Point mutations in a nanobody designed against sporulation protein YabP

The target was sporulation protein YabP from Clostridiales bacterium, modelled with this sequence: MEQNLNHGLKIEYGQGLTATAVTDVISFNDREVRVALNGGKRLHVFGENLKISGFNKQSGELRLSGFITAIKYLAQSVSAVKKLFK

The starting nanobody, numbered sequentially along its chain, was: QVQLVESGGGSVQAGGSLRLSCAASGSVSGILAAGWFRQAPGKEREGVAALNLVNDRTYYADSVKGRFTVSLDNAKNTVYLQMNSLKPEDTALYYCAASTILQAGLLRPKNYDYWGQGTQVTVSA

Backbone model:
Amino acid sequence: MEQNLNHGLKIEYGQGLTATAVTDVISFNDREVRVALNGGKRLHVFGENLKISGFNKQSGELRLSGFITAIKYLAQSVSAVKKLFK
Amino acid sequence: QVQLVESGGGSVQAGGSLRLSCAASGSVSGILAAGWFRQAPGKEREGVAALNLVNDRTYYADSVKGRFTVSLDNAKNTVYLQMNSLKPEDTALYYCAASTILQAGLLRPKNYDYWGQGTQVTVSA
């Protein structure tokens, strides 16, 4: 069964979030969850009292509970000096 | 609902081995954490070993590291605790536990919602 190729993110303030197109949970603790997405991108979720309340590897749906404080998609890290000289 | 049934307890001499089994039945597809706990008379229940079922990482109390191994057989919905080099201080009632929520503190009893009835392990000197 093919997974949904489109990543989606739904956040309910103070309650948690649902993410789609999640292929793996790389690391987890009560303040940070790091996940891999379909297509190789990474998503970092920051918060307080984070818990995983569901994960379906076939559908790619991940459910977190807790208070979400920040969300970060990994971008390639490049120095500003290198970027300016290219 | 989730039902957990432990087996494999018994009496052994110090230095011996036992393997505990915990068979899970019912609505098992939502379980995200499993653990083994123990309680000696007059003591609080303590975490022994646990398994993060999202990423398959294992966790152990310091007192059992290197001697005990937790493992999972997905086809049988069964969690095992292999206990080697047993000591008299390992004597306790051993419980299997499961949770549908993965949260920090996998060796904390309060983080688990489903419990087995316990199986006795007695280690004589």
């Amino acid at each position: 069964m093919e997974q949904n190729l489109n990543h989606g993110l739904k956040i309910e303030y103070g309650q948690g979030l649902t993410a789609t197109a999640v292929t793996d949970v790389i690391s987890f603790n009560d303040r940070e969850v790091r996940v891999a997405l379909n297509g190789g991108k990474r998503l970092h979720v920051f918060g307080e009292n984070l818990k995983i309340s569901g994960f379906n590897k076939q559908s790619g749906e991940l459910r977190l509970s807790g208070f979400i404080t920040a969300i970060k998609y990994l971008a390639q890290s490049v120095s500003a000096v290198k970027k300016l000289f290219k | 609902q989730v039902q957990l049934v432990e087996s494999g307890g018994g009496s052994v001499q110090a230095g011996g081995s036992l393997r505990l089994s915990c068979a899970a039945s019912g609505s098992v597809s939502g379980i995200l954490a499993a653990g083994w706990f123990r309680q000696a008379p007059g003591k609080e229940r303590e975490g022994v070993a646990a398994l993060n079922l999202v990423n398959d990482r294992t966790y152990y109390a310091d007192s059992v590291k290197g001697r005990f191994t937790v493992s999972l057989d997905n086809a049988k919905n069964t969690v095992y605790l292999q206990m080697n080099s047993l000591k008299p201080e390992d004597t306790a009632l051993y419980y299997c536990a499961a949770s549908t929520i993965l949260q920090a503190g996998l060796l904390r009893p309060k983080n688990y919602d489903y419990w087995g009835q316990g199986t006795q392990v007695t280690v004589s000197a």

All structures and all statements about binding came from prediction, and none from measurement.

The first design carried A104V in the binder's CDR3, where Ala104 lay against the target's Asp30. Computed binding went up, and the mutation was kept. Val104 reached target Asn29 as well as Asp30, and binder Leu32 gained a contact with target Gly54. The branched side chain probably covered more of this surface than a methyl group could.

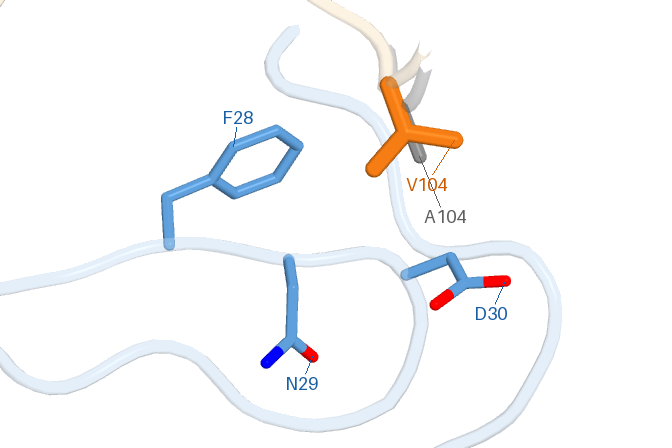
A104V beside target Phe28, Asn29 and Asp30, with the old side chain in gray, the new one in orange and target residues in blue. Here and below, any dashes link polar atoms that lie close in one sampled model; a bond that most other predictions lack is treated as absent in the text.

L32A shortened a CDR1 leucine that rested on the target strand at Ile52, Ser53 and Gly54. The design ranked far worse than the best design so far and was discarded. It could not be placed reliably on the target, which suggested that the leucine supplied hydrophobic packing that alanine was too short to replace.

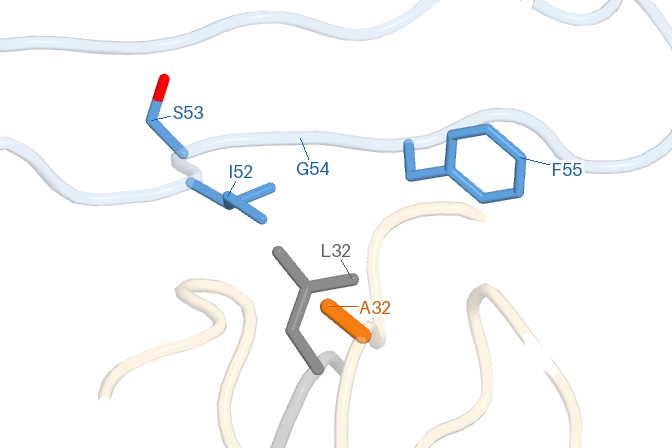
L32A with target Ile52, Ser53, Gly54 and Phe55.

I101T and Q103G were made together in CDR3. Both original residues touched target Lys51, and Gln103 also formed a hydrogen bond with it. Computed binding fell sharply, and the pair was dropped. No dependable complex emerged. Reduced packing around the lysine or a more flexible loop could have been responsible, but this design alone did not separate the mutations.

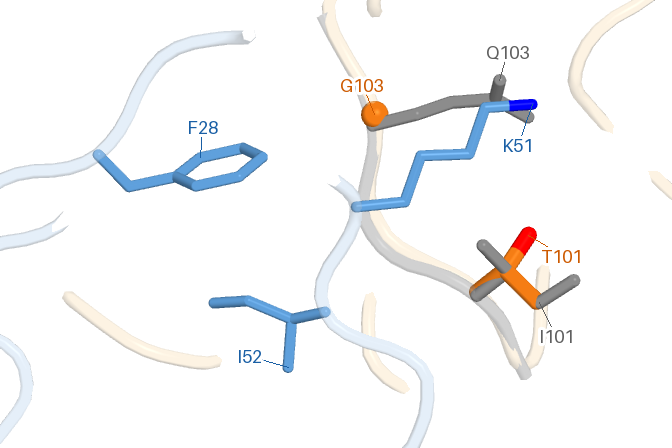
I101T and Q103G near target Phe28, Lys51 and Ile52.

Q103R replaced the glutamine that was hydrogen-bonded to target Lys51, while V104A removed the valine lying against target Asn29 and Asp30. The pair was predicted to improve binding and was carried forward. Arg103 lay against Lys51 without the hydrogen bond, and Ala104 kept the valine's partners. Since position 104 had reverted, the gain over the starting nanobody belonged to Q103R. The contacts did not explain why arginine was preferred beside another positively charged residue.

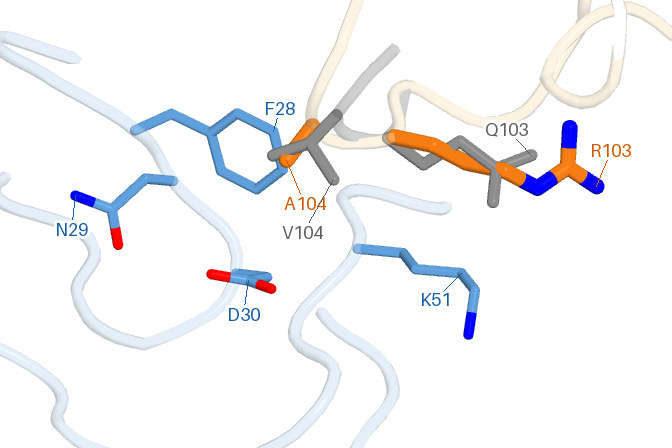
Q103R and V104A with target Phe28, Asn29, Asp30 and Lys51.

I101V took one carbon from the CDR3 isoleucine that touched target Lys51. Computed binding was essentially unchanged, and isoleucine was retained. Val101 still met the lysine, so the extra carbon appeared to contribute little.

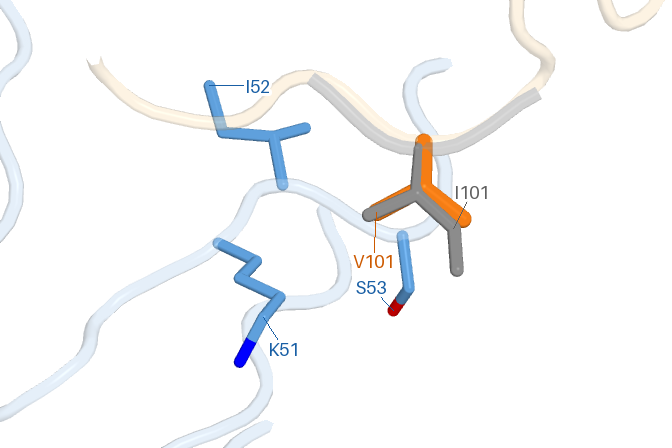
I101V beside target Lys51, Ile52 and Ser53.

The next design combined V54W in CDR2 with R103W in CDR3. Binder Val54 sat against the target's Val25, Ile52 and Phe55, and binder Arg103 against its Lys51. This design ranked far worse and was set aside. Its position on the target was uncertain. A bulky indole may not have fitted the hydrophobic patch occupied by valine, although the replacement of arginine could also have contributed.

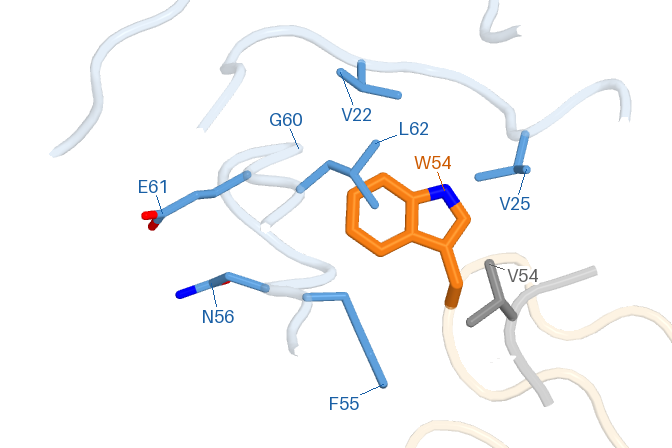
V54W among target Val22, Val25, Phe55, Asn56, Gly60, Glu61 and Leu62.

V54L, made alone, lengthened the binder valine that contacted target Val25, Ile52 and Phe55. The nanobody was predicted to bind much more weakly, so valine stayed. Leu54 still touched Ile52 and Phe55 but no longer Val25. As both side chains are aliphatic, the difference probably lay in shape, with the compact valine fitting this patch more closely.

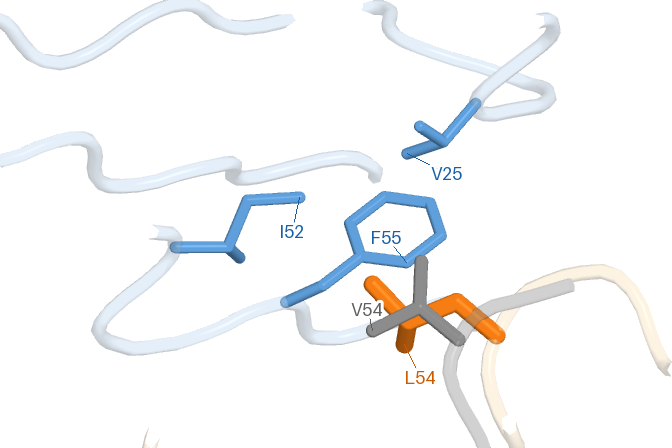
V54L with target Val25, Ile52 and Phe55.

T100W put an aromatic side chain in CDR3, where Thr100 only grazed target Ile52 and Ser53. Computed binding went down, and the mutation was not kept. Trp100 remained just as peripheral. The added bulk brought no new packing, and the contacts gave no clear reason for the decline.

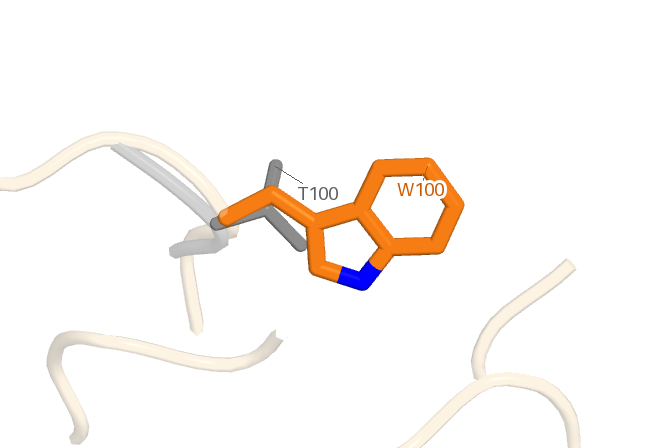
T100W, with no target residue near enough to be drawn.

N55L changed a CDR2 asparagine that made only glancing contact with target Val25 and Ile26. This design ranked better and became the best design so far. Leu55 settled against target Val25, Ile26 and Ser27, while binder Val54 lost contact with target Ile52 and binder Ala104 with target Asn29. A nonpolar side chain probably suited this largely hydrophobic stretch of strand better than an amide, by enough to outweigh those losses.

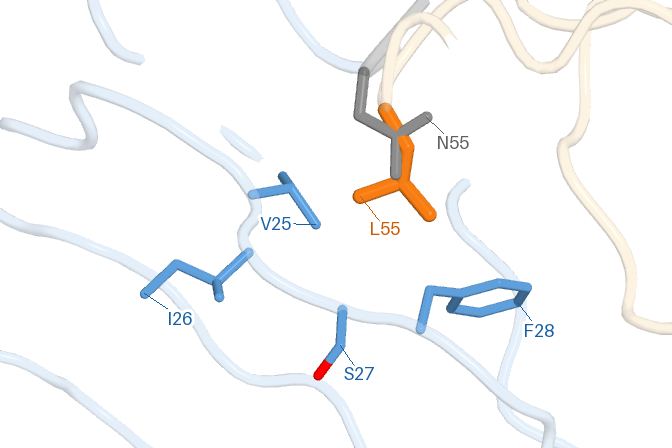
N55L alongside target Val25, Ile26, Ser27 and Phe28.

L102V shortened the CDR3 leucine that lay against target Phe28 and Ile52 and shared a backbone hydrogen bond with Ile52. It was predicted to impair binding severely and was rejected. Val102 nevertheless preserved these interactions. In addition, binder Val54 regained target Ile52, binder Leu55 reached target Phe28, and binder Arg57 formed a hydrogen bond with the backbone of target Ile26. The contacts therefore did not account for the loss, though valine may have filled the space beside Phe28 and Ile52 less completely.

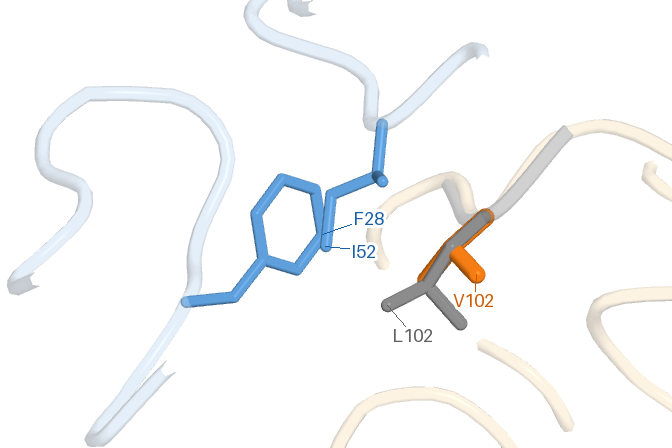
L102V with target Phe28 and Ile52.

L32M and R103I were introduced together, at a binder leucine that now touched target Ile52 and Gly54 and at the arginine beside target Lys51. Computed binding dropped steeply, and neither mutation was retained. Met32 covered target Ile52, Ser53 and Gly54, and Ile103 still met Lys51. However, binder Val54 lost target Phe55, and a salt bridge that linked binder Asp56 to target Lys57 in the best design so far disappeared. The pair may have shifted how CDR2 sat on the target.

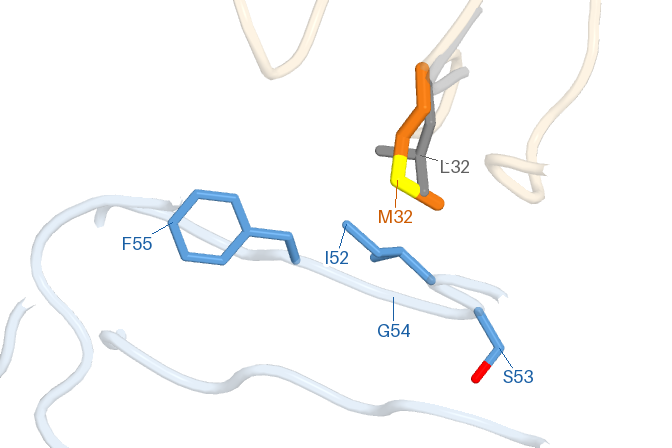
L32M beside target Ile52, Ser53, Gly54 and Phe55.

Another design paired L32Q with I101V, altering the leucine on target Ile52 and Gly54 and the isoleucine on target Lys51. It ranked worse and was not pursued. Gln32 touched Ile52 and hydrogen-bonded to its backbone but left Gly54, while Val101 contacted target Lys51 and Ser53. Binder Val54 again lost target Phe55, and the Asp56 salt bridge was absent. Because I101V alone had been neutral earlier, glutamine was the likelier cause, its hydrogen bond apparently a poor exchange for leucine's nonpolar packing.

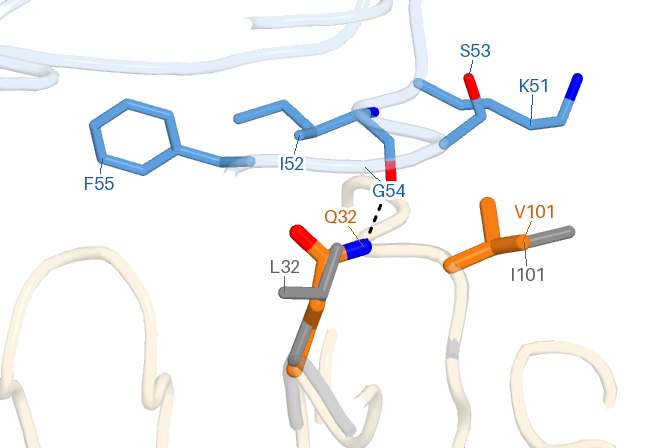
L32Q and I101V along the target stretch from Lys51 to Phe55.

R103M exchanged the binder arginine next to target Lys51 for a long, uncharged side chain. The design was predicted to bind far more weakly, and arginine was kept. Met103 maintained the lysine contact, but binder Leu32 lost target Gly54 and binder Asp56 no longer paired with target Lys57. Simply touching Lys51 thus seemed insufficient, and arginine's polar head may have helped to orient the binder in a way that its contacts did not reveal.

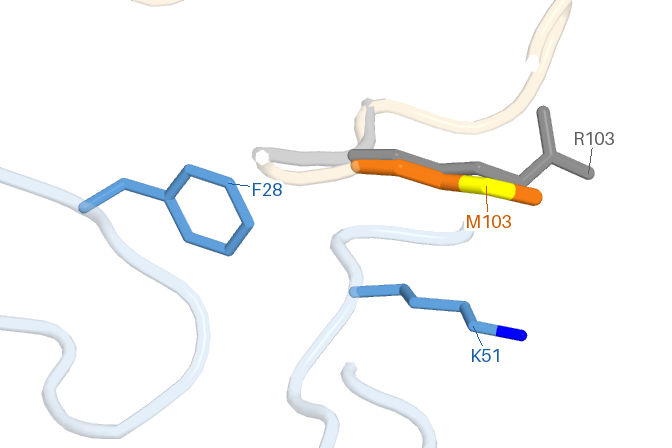
R103M near target Phe28 and Lys51.

V54M placed a flexible, unbranched side chain where the CDR2 valine met target Val25 and Phe55. Computed binding went down by a large margin, and the mutation was discarded. Met54 touched those residues and target Ile52, but the Asp56 salt bridge and binder Leu32's contact with target Gly54 were lost. As with leucine, a side chain larger than valine probably kept the binder from seating as well.

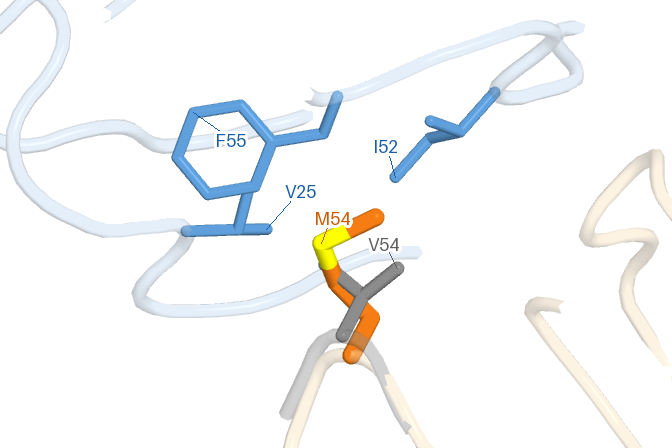
V54M with target Val25, Ile52 and Phe55.

L32Q was then combined with A104M. Binder Leu32 lay on target Ile52 and Gly54, and binder Ala104 on target Asp30. The combination ranked far worse and was dropped. No trustworthy binding arrangement was found. Glutamine had already appeared in a design with lower computed binding, and methionine may have added crowding near Asp30, but their separate effects were unresolved.

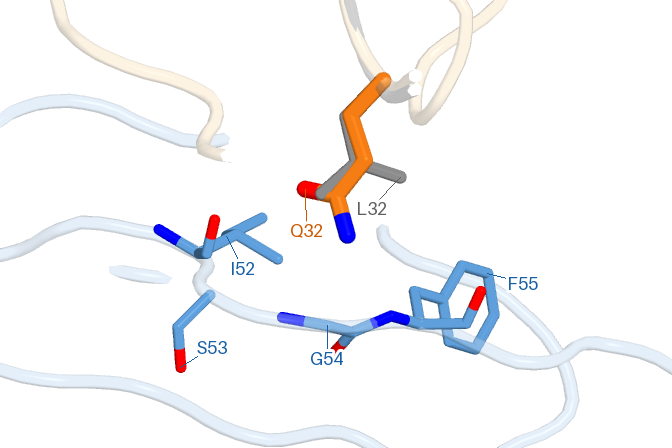
L32Q, superimposed on the earlier design's pose, with target Ile52, Ser53, Gly54 and Phe55.

T100F replaced the CDR3 threonine at the fringe of target Ile52 and Ser53. The design ranked about level with the best design so far, which remained in place. Phe100 hardly reached those residues either. Together with the tryptophan result, this suggested that position 100 offered an aromatic ring little target surface to bury.

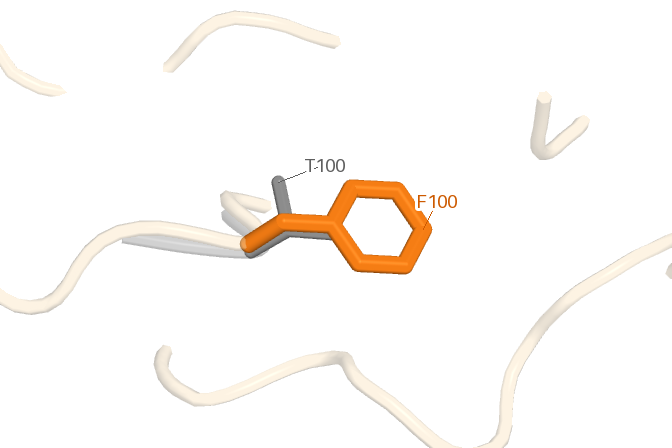
T100F, with no target residue within drawing distance.

I101T, this time alone, introduced a hydroxyl group where the binder isoleucine touched target Lys51. Computed binding held steady, and the mutation was not adopted. Thr101 kept the lysine contact. The salt bridge between binder Asp56 and target Lys57 was lost without evident cost, so its absence was unlikely by itself to explain the earlier declines. The tolerance of threonine also pointed to Q103G as the main liability when the two were paired, although the background had since changed.

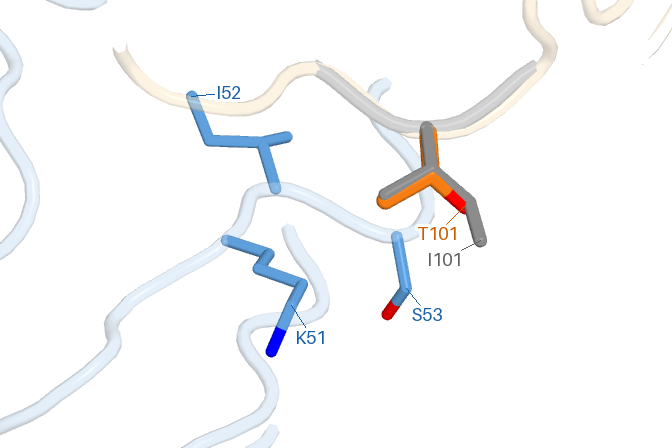
I101T beside target Lys51, Ile52 and Ser53.

L32T and A104G reduced the binder side chains that contacted target Ile52 and Gly54, and target Asp30, respectively. Together they were predicted to impair binding greatly, and both were rejected. The complex was too uncertain for contacts to be assigned. Threonine may have been too short and polar to stand in for leucine, and glycine may have loosened CDR3.

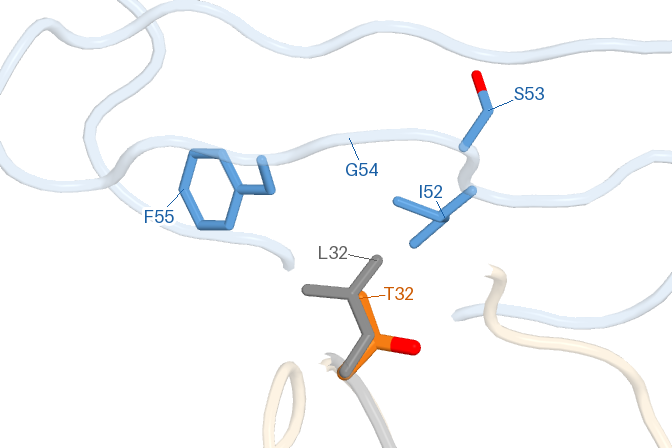
L32T with target Ile52, Ser53, Gly54 and Phe55.

L102K substituted lysine for the CDR3 leucine that rested on target Phe28 and Ile52 and was hydrogen-bonded to the Ile52 backbone. Computed binding fell markedly, and leucine was retained. The variant had no well-defined placement on the target. Burying a charge against these hydrophobic residues would probably have been costly.

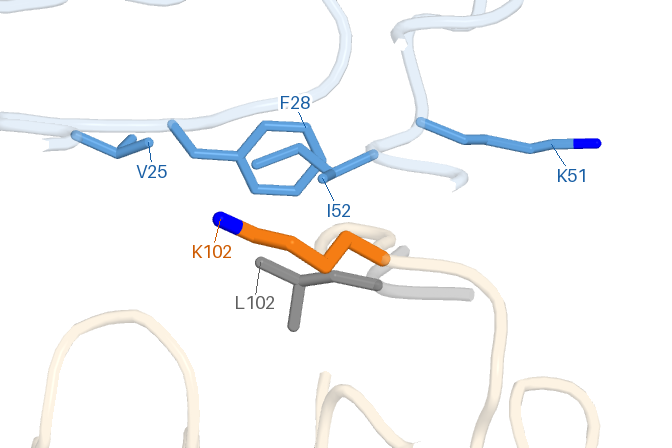
L102K, superimposed on the earlier design's pose, with target Val25, Phe28, Lys51 and Ile52.

The best design overall carried N55L and Q103R and ranked far better than the starting nanobody, and its interface was predicted with confidence. Its sequence was: QVQLVESGGGSVQAGGSLRLSCAASGSVSGILAAGWFRQAPGKEREGVAALNLVLDRTYYADSVKGRFTVSLDNAKNTVYLQMNSLKPEDTALYYCAASTILRAGLLRPKNYDYWGQGTQVTVSA

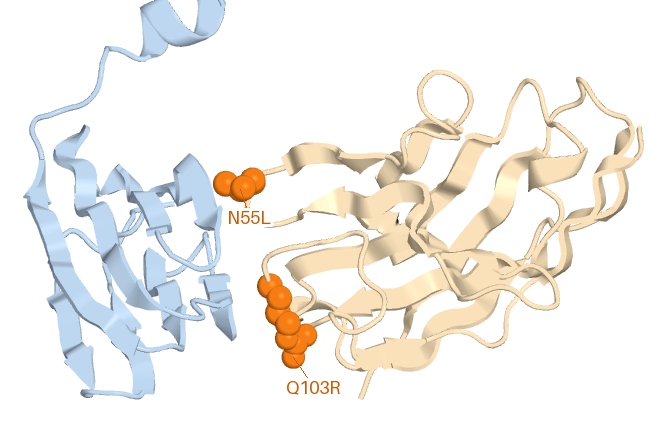
The whole final complex, with the target in pale blue, the binder in pale orange and the N55L and Q103R side chains as orange spheres.

Taken together, the predictions favored closely fitted aliphatic side chains on the target strands spanning Val25 to Phe28 and Lys51 to Phe55. The binder's Leu32 covered target Ile52 and Gly54, its compact Val54 fitted target Val25 and Phe55, and its Leu55 lay along target Val25, Ile26 and Ser27. Binder Leu102 rested on target Phe28 and Ile52 and paired with the backbone of the latter. Beside target Lys51, arginine was the preferred residue among those tried at binder position 103. Alanine sufficed at position 104 next to target Asp30, although valine had helped in the starting background. Binder position 101 accepted isoleucine, valine or threonine, and the salt bridge from binder Asp56 to target Lys57 appeared dispensable.

The predictions argued against enlarging binder Val54, shortening or charging Leu102, making Leu32 smaller or polar, and exchanging Arg103 for a hydrophobic residue. Aromatic rings at position 100 brought no benefit. Computed binding seemed to depend on shape as much as on hydrophobicity, since even exchanges between leucine and valine were costly at positions 54 and 102.